# Tuning a nanobody against a liver fluke fatty acid-binding protein

A phenylalanine on a loop of fatty acid-binding protein type 2 from *Fasciola hepatica* is the landmark of this site, touched by both CDR3 and the framework of our starting nanobody.

Target: ADFVGSWKLEHSENMDGVWKALGVPSDMVDKARNEKPEFTFELEGNKMTIKMVSSLKTKTTTFTFGEEFKDETFDNRTVMSTVTKDSENKITQVQKGPEHTTHIVREVTGDKMVITITVGDVKAVNTLRKM

Starting nanobody: QVQLQESGGGLVQAGGSLRLSCTTSGFTISTAALSWFRQAPGEEREFVGAIYGRDDSTDYADSVKGRFTISRDNAKNTFYLQMNSLKTEDTAVYYCARTFYLPWYPDLIVWGQGTQVTVSS

In silico complex, binder last:
């Protein structure tokens, strides 16, 4: 409910650490750090769509809460995710990638969304603002 | 930096076997995932198979399932593609690739230079 709308990245803490934990080369981390992605959330019944737009690409993901789904990758490898609805303003995604498991917790308070990403011992906190 | 170098390509008769190697540097291969692709003249690169770092499980394209096997040798920093029962349709340049799956960002791919496999009838 509170997720619906468009959100822009306002602040990011330690996202570099998460990218490095995923094995991303340092020069690519530098490029990713400069991206200011926008996210659009849509909800239709128990199905959510998240669209991410950046200077590099648009990615759209649609899933049903509680049902495991295959994330699309360029190389057709299996990345499985499940998104659980913790409350009307908090959802948790567990993403089982080819090398790592990533936890993504999204929580909305008013016009702010805080997205916490964890890979192993490494945590990043992203603050987005509605509009 | 992450580097990948394929070797082992060549000319082989249909029904034969060939093993390709992908020698790597710049990352720890024991936990890494790797994919193999191929590209025939005038066609797009097509997925061949992948090995996953978490549990060494593998996936293969339907066209090669049962004939191709992906493995790794951690001591040599090398991944292998064992190709058996080769068909003329398997003729292509073969690439190993490492993809980096970034949360909310486009996938990033590091490609090898490719090695030619030619299957003659």
């Amino acid at each position: 409910a509170d997720f619906v709308g468009s959100w822009k990245l306002e602040h990011s803490e330690n996202m570099d650490g998460v990218w490095k934990a995923l094995g991303v080369p340092s020069d690519m981390v530098d490029k990713a750090r400069n991206e200011k992605p926008e996210f659009t959330f849509e909800l239709e019944g128990n199905k959510m769509t998240i669209k991410m737009v950046s200077s590099l690409k648009t990615k759209t993901t649609t899933f049903t809460f509680g049902e495991e789904f295959k994330d699309e990758t360029f190389d057709n490898r299996t990345v499985m995710s499940t998104v659980t609805k913790d409350s009307e303003n908090k959802i948790t995604q567990v993403q089982k990638g080819p090398e790592h498991t990533t936890h993504i917790v999204r929580e909305v308070t008013g016009d702010k969304m805080v997205i916490t990403i964890t890979v192993g011992d490494v945590k990043a906190v992203n603050t987005l603002r509605k509009m | 930096q992450v580097q990948l170098q394929e070797s082992g390509g060549g000319l082989v008769q249909a029904g034969g076997s060939l093993r390709l190697s992908c020698t790597t540097s710049g990352f720890t291969i024991s936990t890494a995932a790797l994919s193999w692709f191929r590209q025939a003249p005038g066609e797009e690169r097509e997925f061949v198979g992948a090995i996953y770092g978490r549990d060494d499980s593998t996936d293969y394209a339907d066209s090669v399932k049962g004939r191709f096997t992906i493995s790794r040798d951690n001591a040599k920093n090398t991944f292998y593609l064992q190709m058996n029962s080769l068909k003329t349709e398997d003729t292509a340049v073969y690439y190993c690739a490492r993809t980096f799956y970034l949360p909310w960002y486009p996938d990033l791919i590091v490609w090898g230079q490719g090695t030619q496999v030619t299957v003659s009838s």

All structures and outcomes here are computed rather than measured, and real binding may differ. Numbering is sequential along each chain, not by an antibody scheme, and residues belong to the binder unless marked as the target's.

That phenylalanine, target F74, meets the binder's D107, I109 and W111. Nearby, A33, Y52 and R54 gather around target P98, and R98 forms a salt bridge with target E99. CDR3 also reaches the target's helices and strands: L102 and Y105 lie against target W19, and W104 sits among target F39, I104, I115 and I117.

Each round mutates the baseline, meaning the best design so far, and is judged against it.

## Round 1: F100L+P106Q

With F100L+P106Q, the nanobody is predicted to bind more loosely. In CDR3, F100 covers target G23, V24 and P25, while P106 rests on target L56 and K57. The mutant cannot be placed reliably, so the cost could lie in losing the aromatic face, proline's rigidity or both.

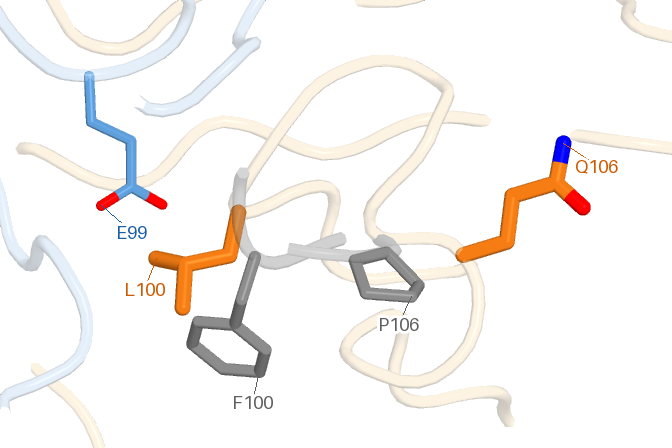
F100L+P106Q near target E99, with the old binder overlaid on the new pose, old side chains in gray, new ones in orange and the target in blue. Dashes in these pictures mark polar contacts in a single prediction; a bond that most other predictions lack is treated as absent in the text.

## Round 2: T31K

For T31K, the computed binding call is essentially unchanged. Threonine at this CDR1 position only grazes target E99, and so does lysine, which forms no salt bridge despite its complementary charge. The starting design remains the baseline.

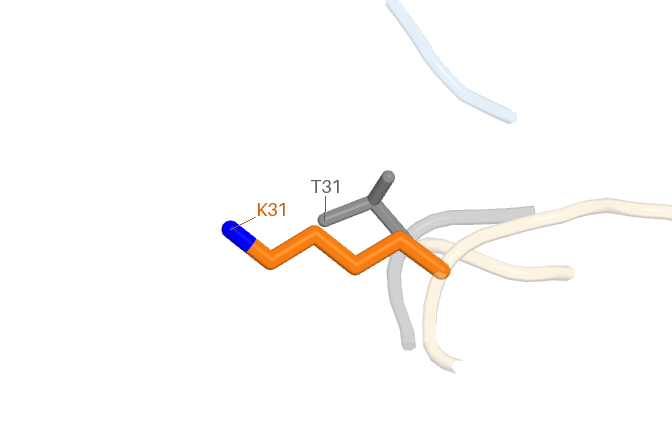
T31K, with no target residue close enough to draw.

## Round 3: A33Q+R54N

The A33Q+R54N mutant is classed as neutral in predicted affinity. A33 in CDR1 and R54 in CDR2 both engage target P98 and E99. After mutation the pose shifts: Q33 brushes target F74 and D75, and N54 finds no lasting partner. New contacts from F47 and Y52 to target F74 may compensate, but the pair is not kept.

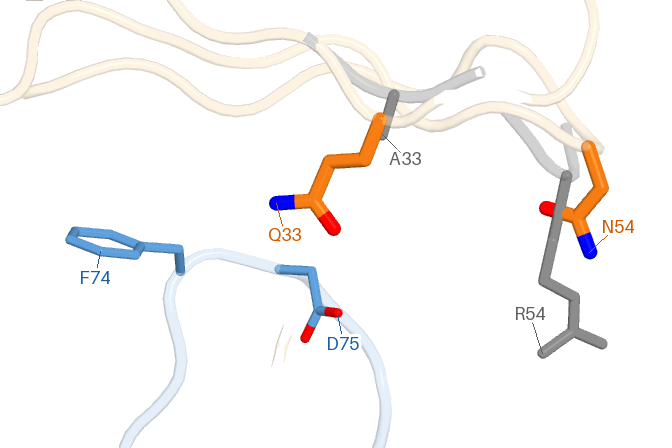
A33Q+R54N with target F74 and D75, the old binder overlaid on the new pose.

## Round 4: A33E+R54Y

As modelled, the A33E+R54Y variant may well bind less tightly than the baseline. It yields no trustworthy pose. Adding a negative charge and removing a positive one beside target E99 could cause repulsion, though neither mutation can be blamed separately.

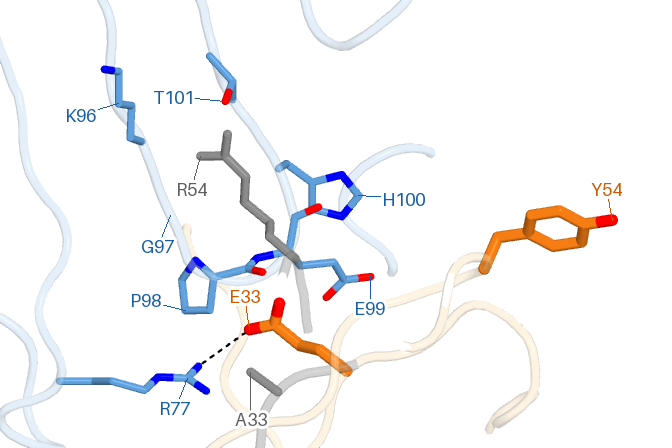
A33E+R54Y with target R77 and the stretch from K96 to T101.

## Round 5: Y52Q+Y101H

With Y52Q+Y101H, the nanobody is predicted to bind more tightly. In CDR2, Q52 keeps tyrosine's contact with target P98 but lets go of target R77 and T78. In CDR3, H101 still lies against target T73 and V79, without tyrosine's hydrogen bonds to target K59 and D71.

R54 gains a hydrogen bond to the backbone of target H100, but the mutated positions themselves lose contacts, so the gain is not readily explained. Both mutations enter the baseline.

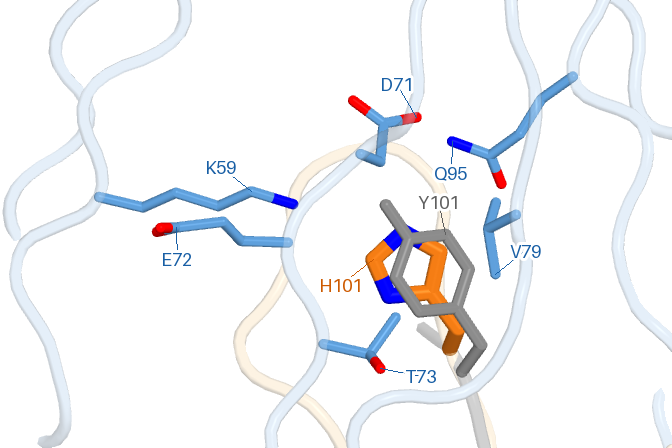
Y101H among target K59, D71, T73, V79 and Q95.

## Round 6: A33R+Y105K

For A33R+Y105K, computed binding is greatly weakened, and no dependable pose emerges. A33 lies against target R77, where another arginine would bring bulk and like charge. In CDR3, lysine removes the ring that Y105 lays against target W19, A32 and E35. Either change could be responsible.

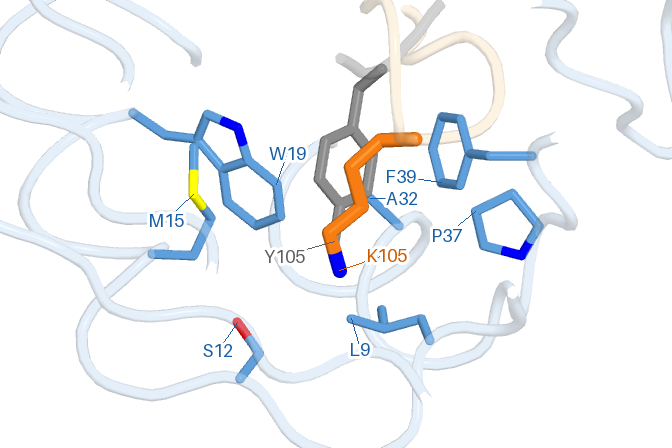
Y105K with target M15, W19, A32, P37 and F39.

## Round 7: T31V+I109M

The T31V+I109M mutant is predicted to be slightly affinity-reducing. V31 stays at the fringe, near target P98 and E99, while M109 in CDR3 takes over isoleucine's contact with target F74. Flexible methionine may support that ring less well, but the contacts offer no clear cause.

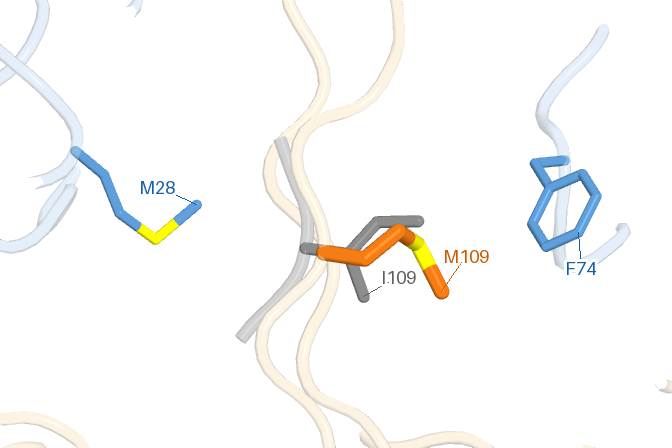
I109M beside target M28 and F74.

## Round 8: L102I

Taken alone, L102I may well match the baseline in predicted binding. Both isomers touch target W19 and L22, suggesting that this helical patch accepts a hydrophobic CDR3 side chain with either branching pattern. Leucine stays.

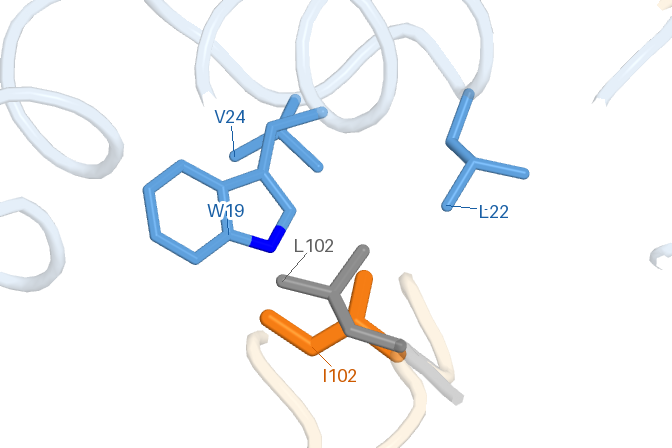
L102I with target W19, L22 and V24.

## Round 9: A33I+Q52Y

With A33I+Q52Y, the nanobody is expected to bind more loosely. A33 and Q52 both touch target P98, so enlarging them together may crowd that loop, although the mutant's placement is too uncertain to tell. Because Q52Y also undoes part of round 5, this is no clean test of isoleucine.

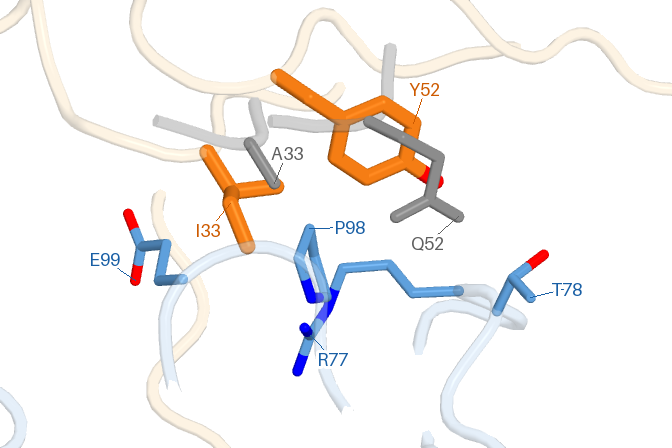
A33I+Q52Y with target R77, T78, P98 and E99.

## Round 10: R54L+H101N

For R54L+H101N, computed binding is about unchanged. L54 loses arginine's side-chain hydrogen bonds but preserves the backbone-to-backbone bond with target P98. N101 stays against target T73 and V79 and adds hydrogen bonds to target Q95 and the backbone of target E72. Gains and losses may cancel, and the baseline stands.

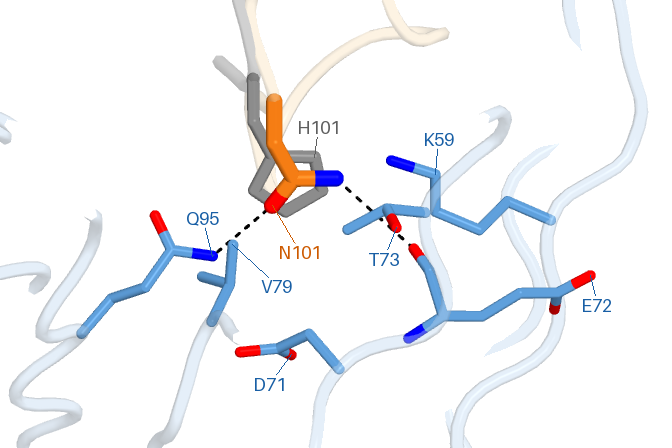
H101N among target E72, T73, V79 and Q95.

## Round 11: H101V

The H101V mutant is classed as affinity-neutral in the prediction. Valine keeps the contact with target T73 and trades target V79 for P98. Its side chain cannot hydrogen-bond, which suggests that such bonds are dispensable here. Histidine is retained.

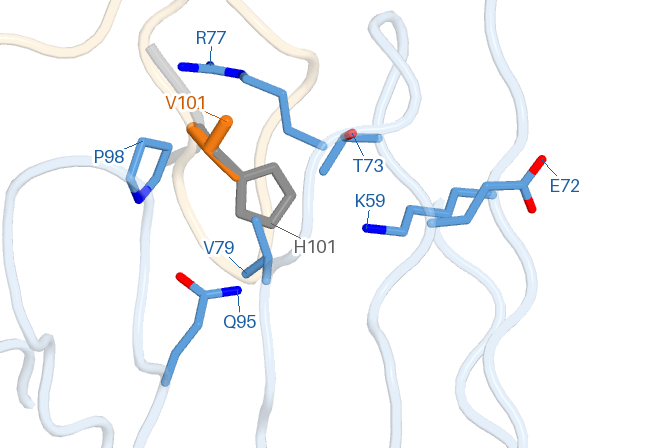
H101V with target T73, V79, Q95 and P98.

## Round 12: R54L+F100S

As modelled, the R54L+F100S variant may well bind far less tightly than the baseline. No reliable pose is found. R54L is tolerated in round 10, albeit with another partner, so suspicion falls on F100S: a small polar serine could hardly replace a ring spread across target G23, V24 and P25.

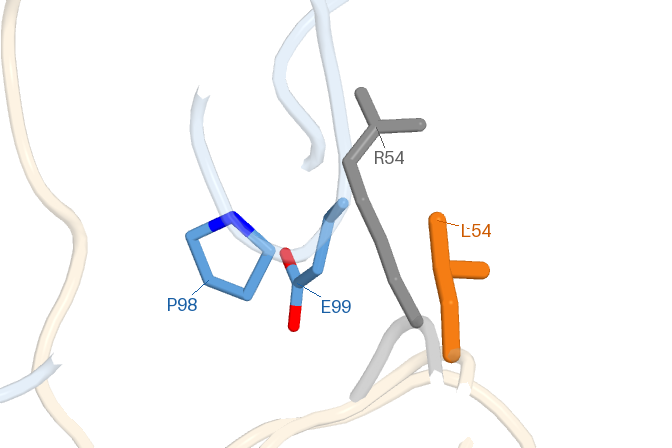
R54L near target P98 and E99, the old binder overlaid on the new pose.

## Round 13: T99R+H101E

With T99R+H101E, the nanobody is predicted to hold the target more loosely. T99 in CDR3 sits against target D75 and R77. Arginine forms a salt bridge with the former but brings its positive charge close to the latter. The pose shifts, E101 moves toward target G97, P98 and H100, and R54 loses its backbone bond to target P98. A new salt bridge need not pay for the disturbance around it.

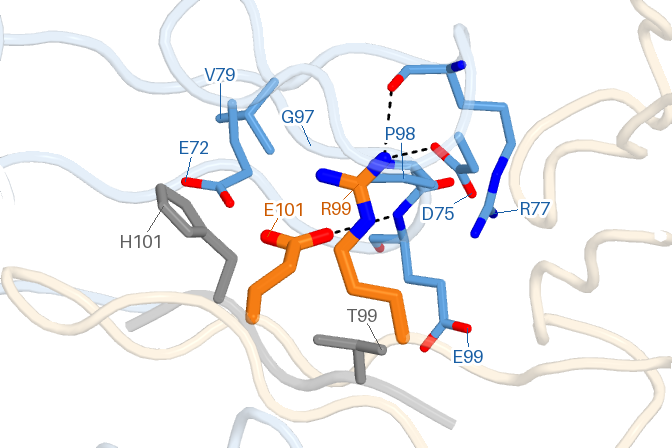
T99R+H101E with target D75, R77, G97, P98 and E99.

## Round 14: A33V

For A33V, computed binding is improved. Valine preserves alanine's contacts with target R77 and P98 and its backbone hydrogen bond to target E99, and now also presses against that glutamate. Q52 gains a hydrogen bond to the backbone of target T78, while S35 loses one to target D75. The added methyl groups plausibly fill spare room between the target's loops. A33V joins the baseline.

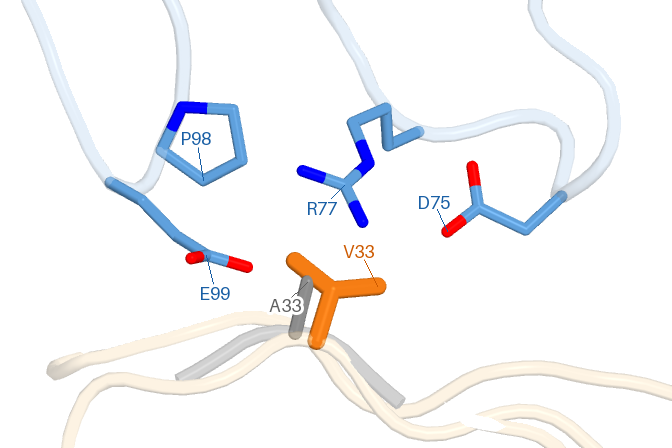
A33V among target D75, R77, P98 and E99.

## Round 15: T99W

The T99W mutant is predicted to be strongly affinity-reducing. Threonine rests on target D75, whereas tryptophan also spreads over target T73, R77, V79 and P98. Meanwhile Q52 loses its hold on target R77 and T78. The large ring may win its contacts at its neighbours' expense, so touching more of the target need not mean fitting better.

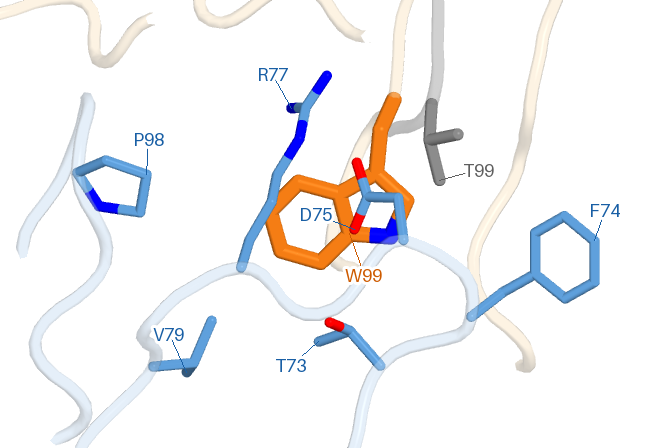
T99W with target T73, F74, D75, R77, V79 and P98.

## Round 16: A32Y+I109W

Taken together, A32Y+I109W may well leave predicted binding far below the baseline. A32 in CDR1 scarcely reaches target E99, and I109 leans on target F74. Both replacements add large rings that may not fit, but without a credible pose the cause stays open.

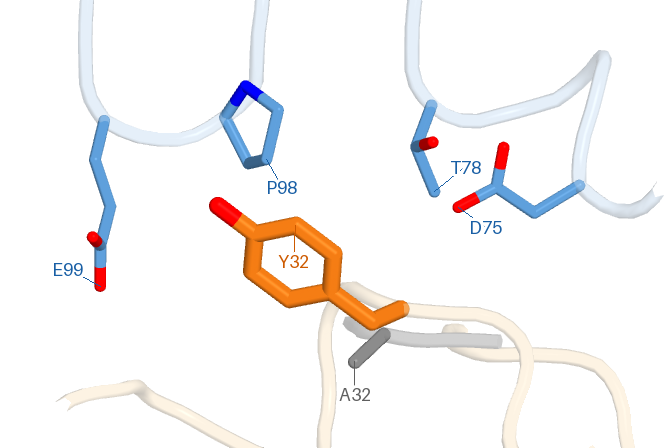
A32Y with target D75, T78, P98 and E99, the old binder overlaid on the new pose.

## Round 17: P106M

With P106M, the nanobody is expected to bind much like the baseline. Proline lies against target M52 and K57, while methionine only skims target M52 and S54. Neither close packing nor the proline ring appears essential here, which hints that F100L is the costlier mutation in round 1. Proline stays.

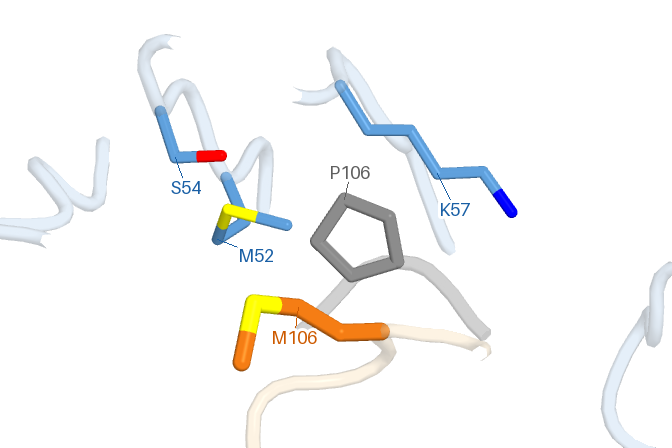
P106M near target M52, S54 and K57.

## Round 18: Q52L

For Q52L, computed binding is weakened. In this baseline, glutamine touches target R77 and hydrogen-bonds to the backbone and side chain of target T78. Leucine is similar in size and keeps the packing but cannot make those bonds, so the polar amide probably matters.

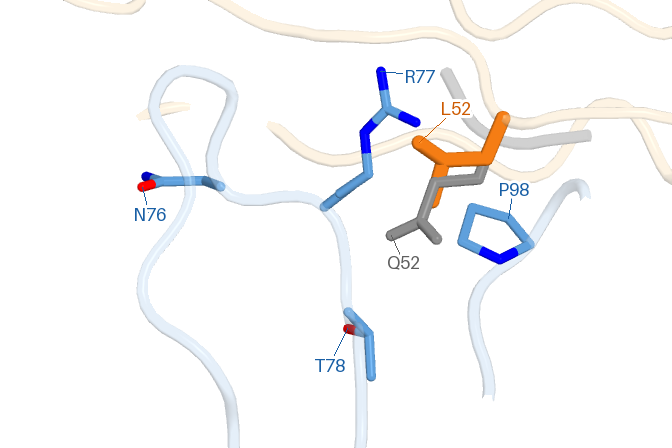
Q52L with target N76, R77, T78 and P98.

## Round 19: T99V+W104N

The T99V+W104N mutant is predicted to be strongly affinity-enhancing. Valine, close to threonine in shape, keeps the contact with target D75 and the backbone hydrogen bond to target R77, and also reaches target F74. N104 gives up tryptophan's contact with target M15, still touches target F39 and I117, and gains a hydrogen bond to target R106.

A small amide may suit a hydrophobic pocket that also holds an arginine, but neither mutation is tested alone. Both are carried forward.

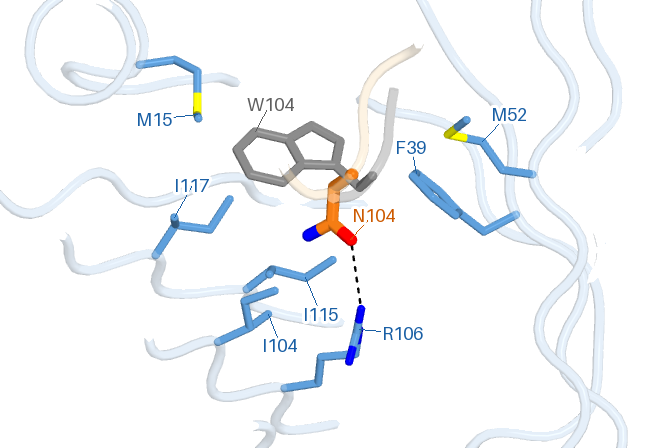
W104N among target M15, F39, R106 and I117.

## The best design

The best of the series carries A33V+Y52Q+T99V+Y101H+W104N. It has a confidently modelled interface and is predicted to bind far better than the start.

Final nanobody: QVQLQESGGGLVQAGGSLRLSCTTSGFTISTAVLSWFRQAPGEEREFVGAIQGRDDSTDYADSVKGRFTISRDNAKNTFYLQMNSLKTEDTAVYYCARVFHLPNYPDLIVWGQGTQVTVSS

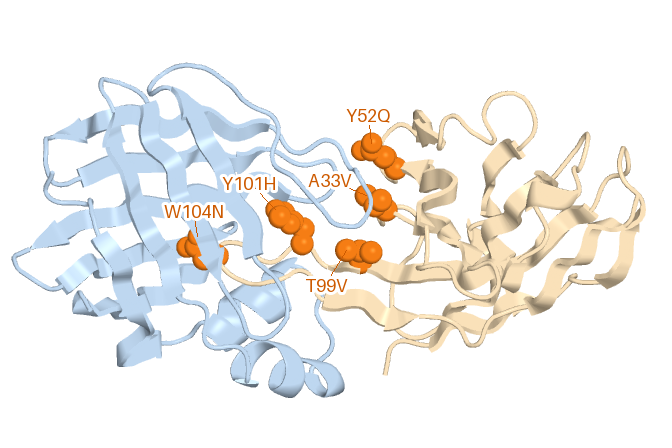
The whole final complex, with the target in pale blue, the binder in pale orange and side chains that differ from the start as orange spheres.

## What this target wants from a binder

The predictions favor an interface carried largely by CDR3. F100 covers target G23 to P25, L102 and Y105 meet target W19, and V99, D107 and I109 join framework F37 and W111 around target F74. Aromatic rings at 100 and 105 and isoleucine at 109 look worth keeping, although the evidence comes from paired mutations.

Against the target loops bearing R77 and P98, the predictions favor modest side chains: valine at 33 and a polar glutamine at 52. Valine at 99 is favored together with asparagine at 104, which reaches target R106. There is more latitude elsewhere, with lysine tolerated at 31, valine at 101, isoleucine at 102 and methionine at 106.

The clearest things to avoid are tryptophan at 99 and leucine at 52. Paired mutations also caution against charge at 33, arginine at 99 with glutamate at 101, and large rings at 32 and 109. Overall, the predictions favor a close fit and well-placed polar groups over added bulk.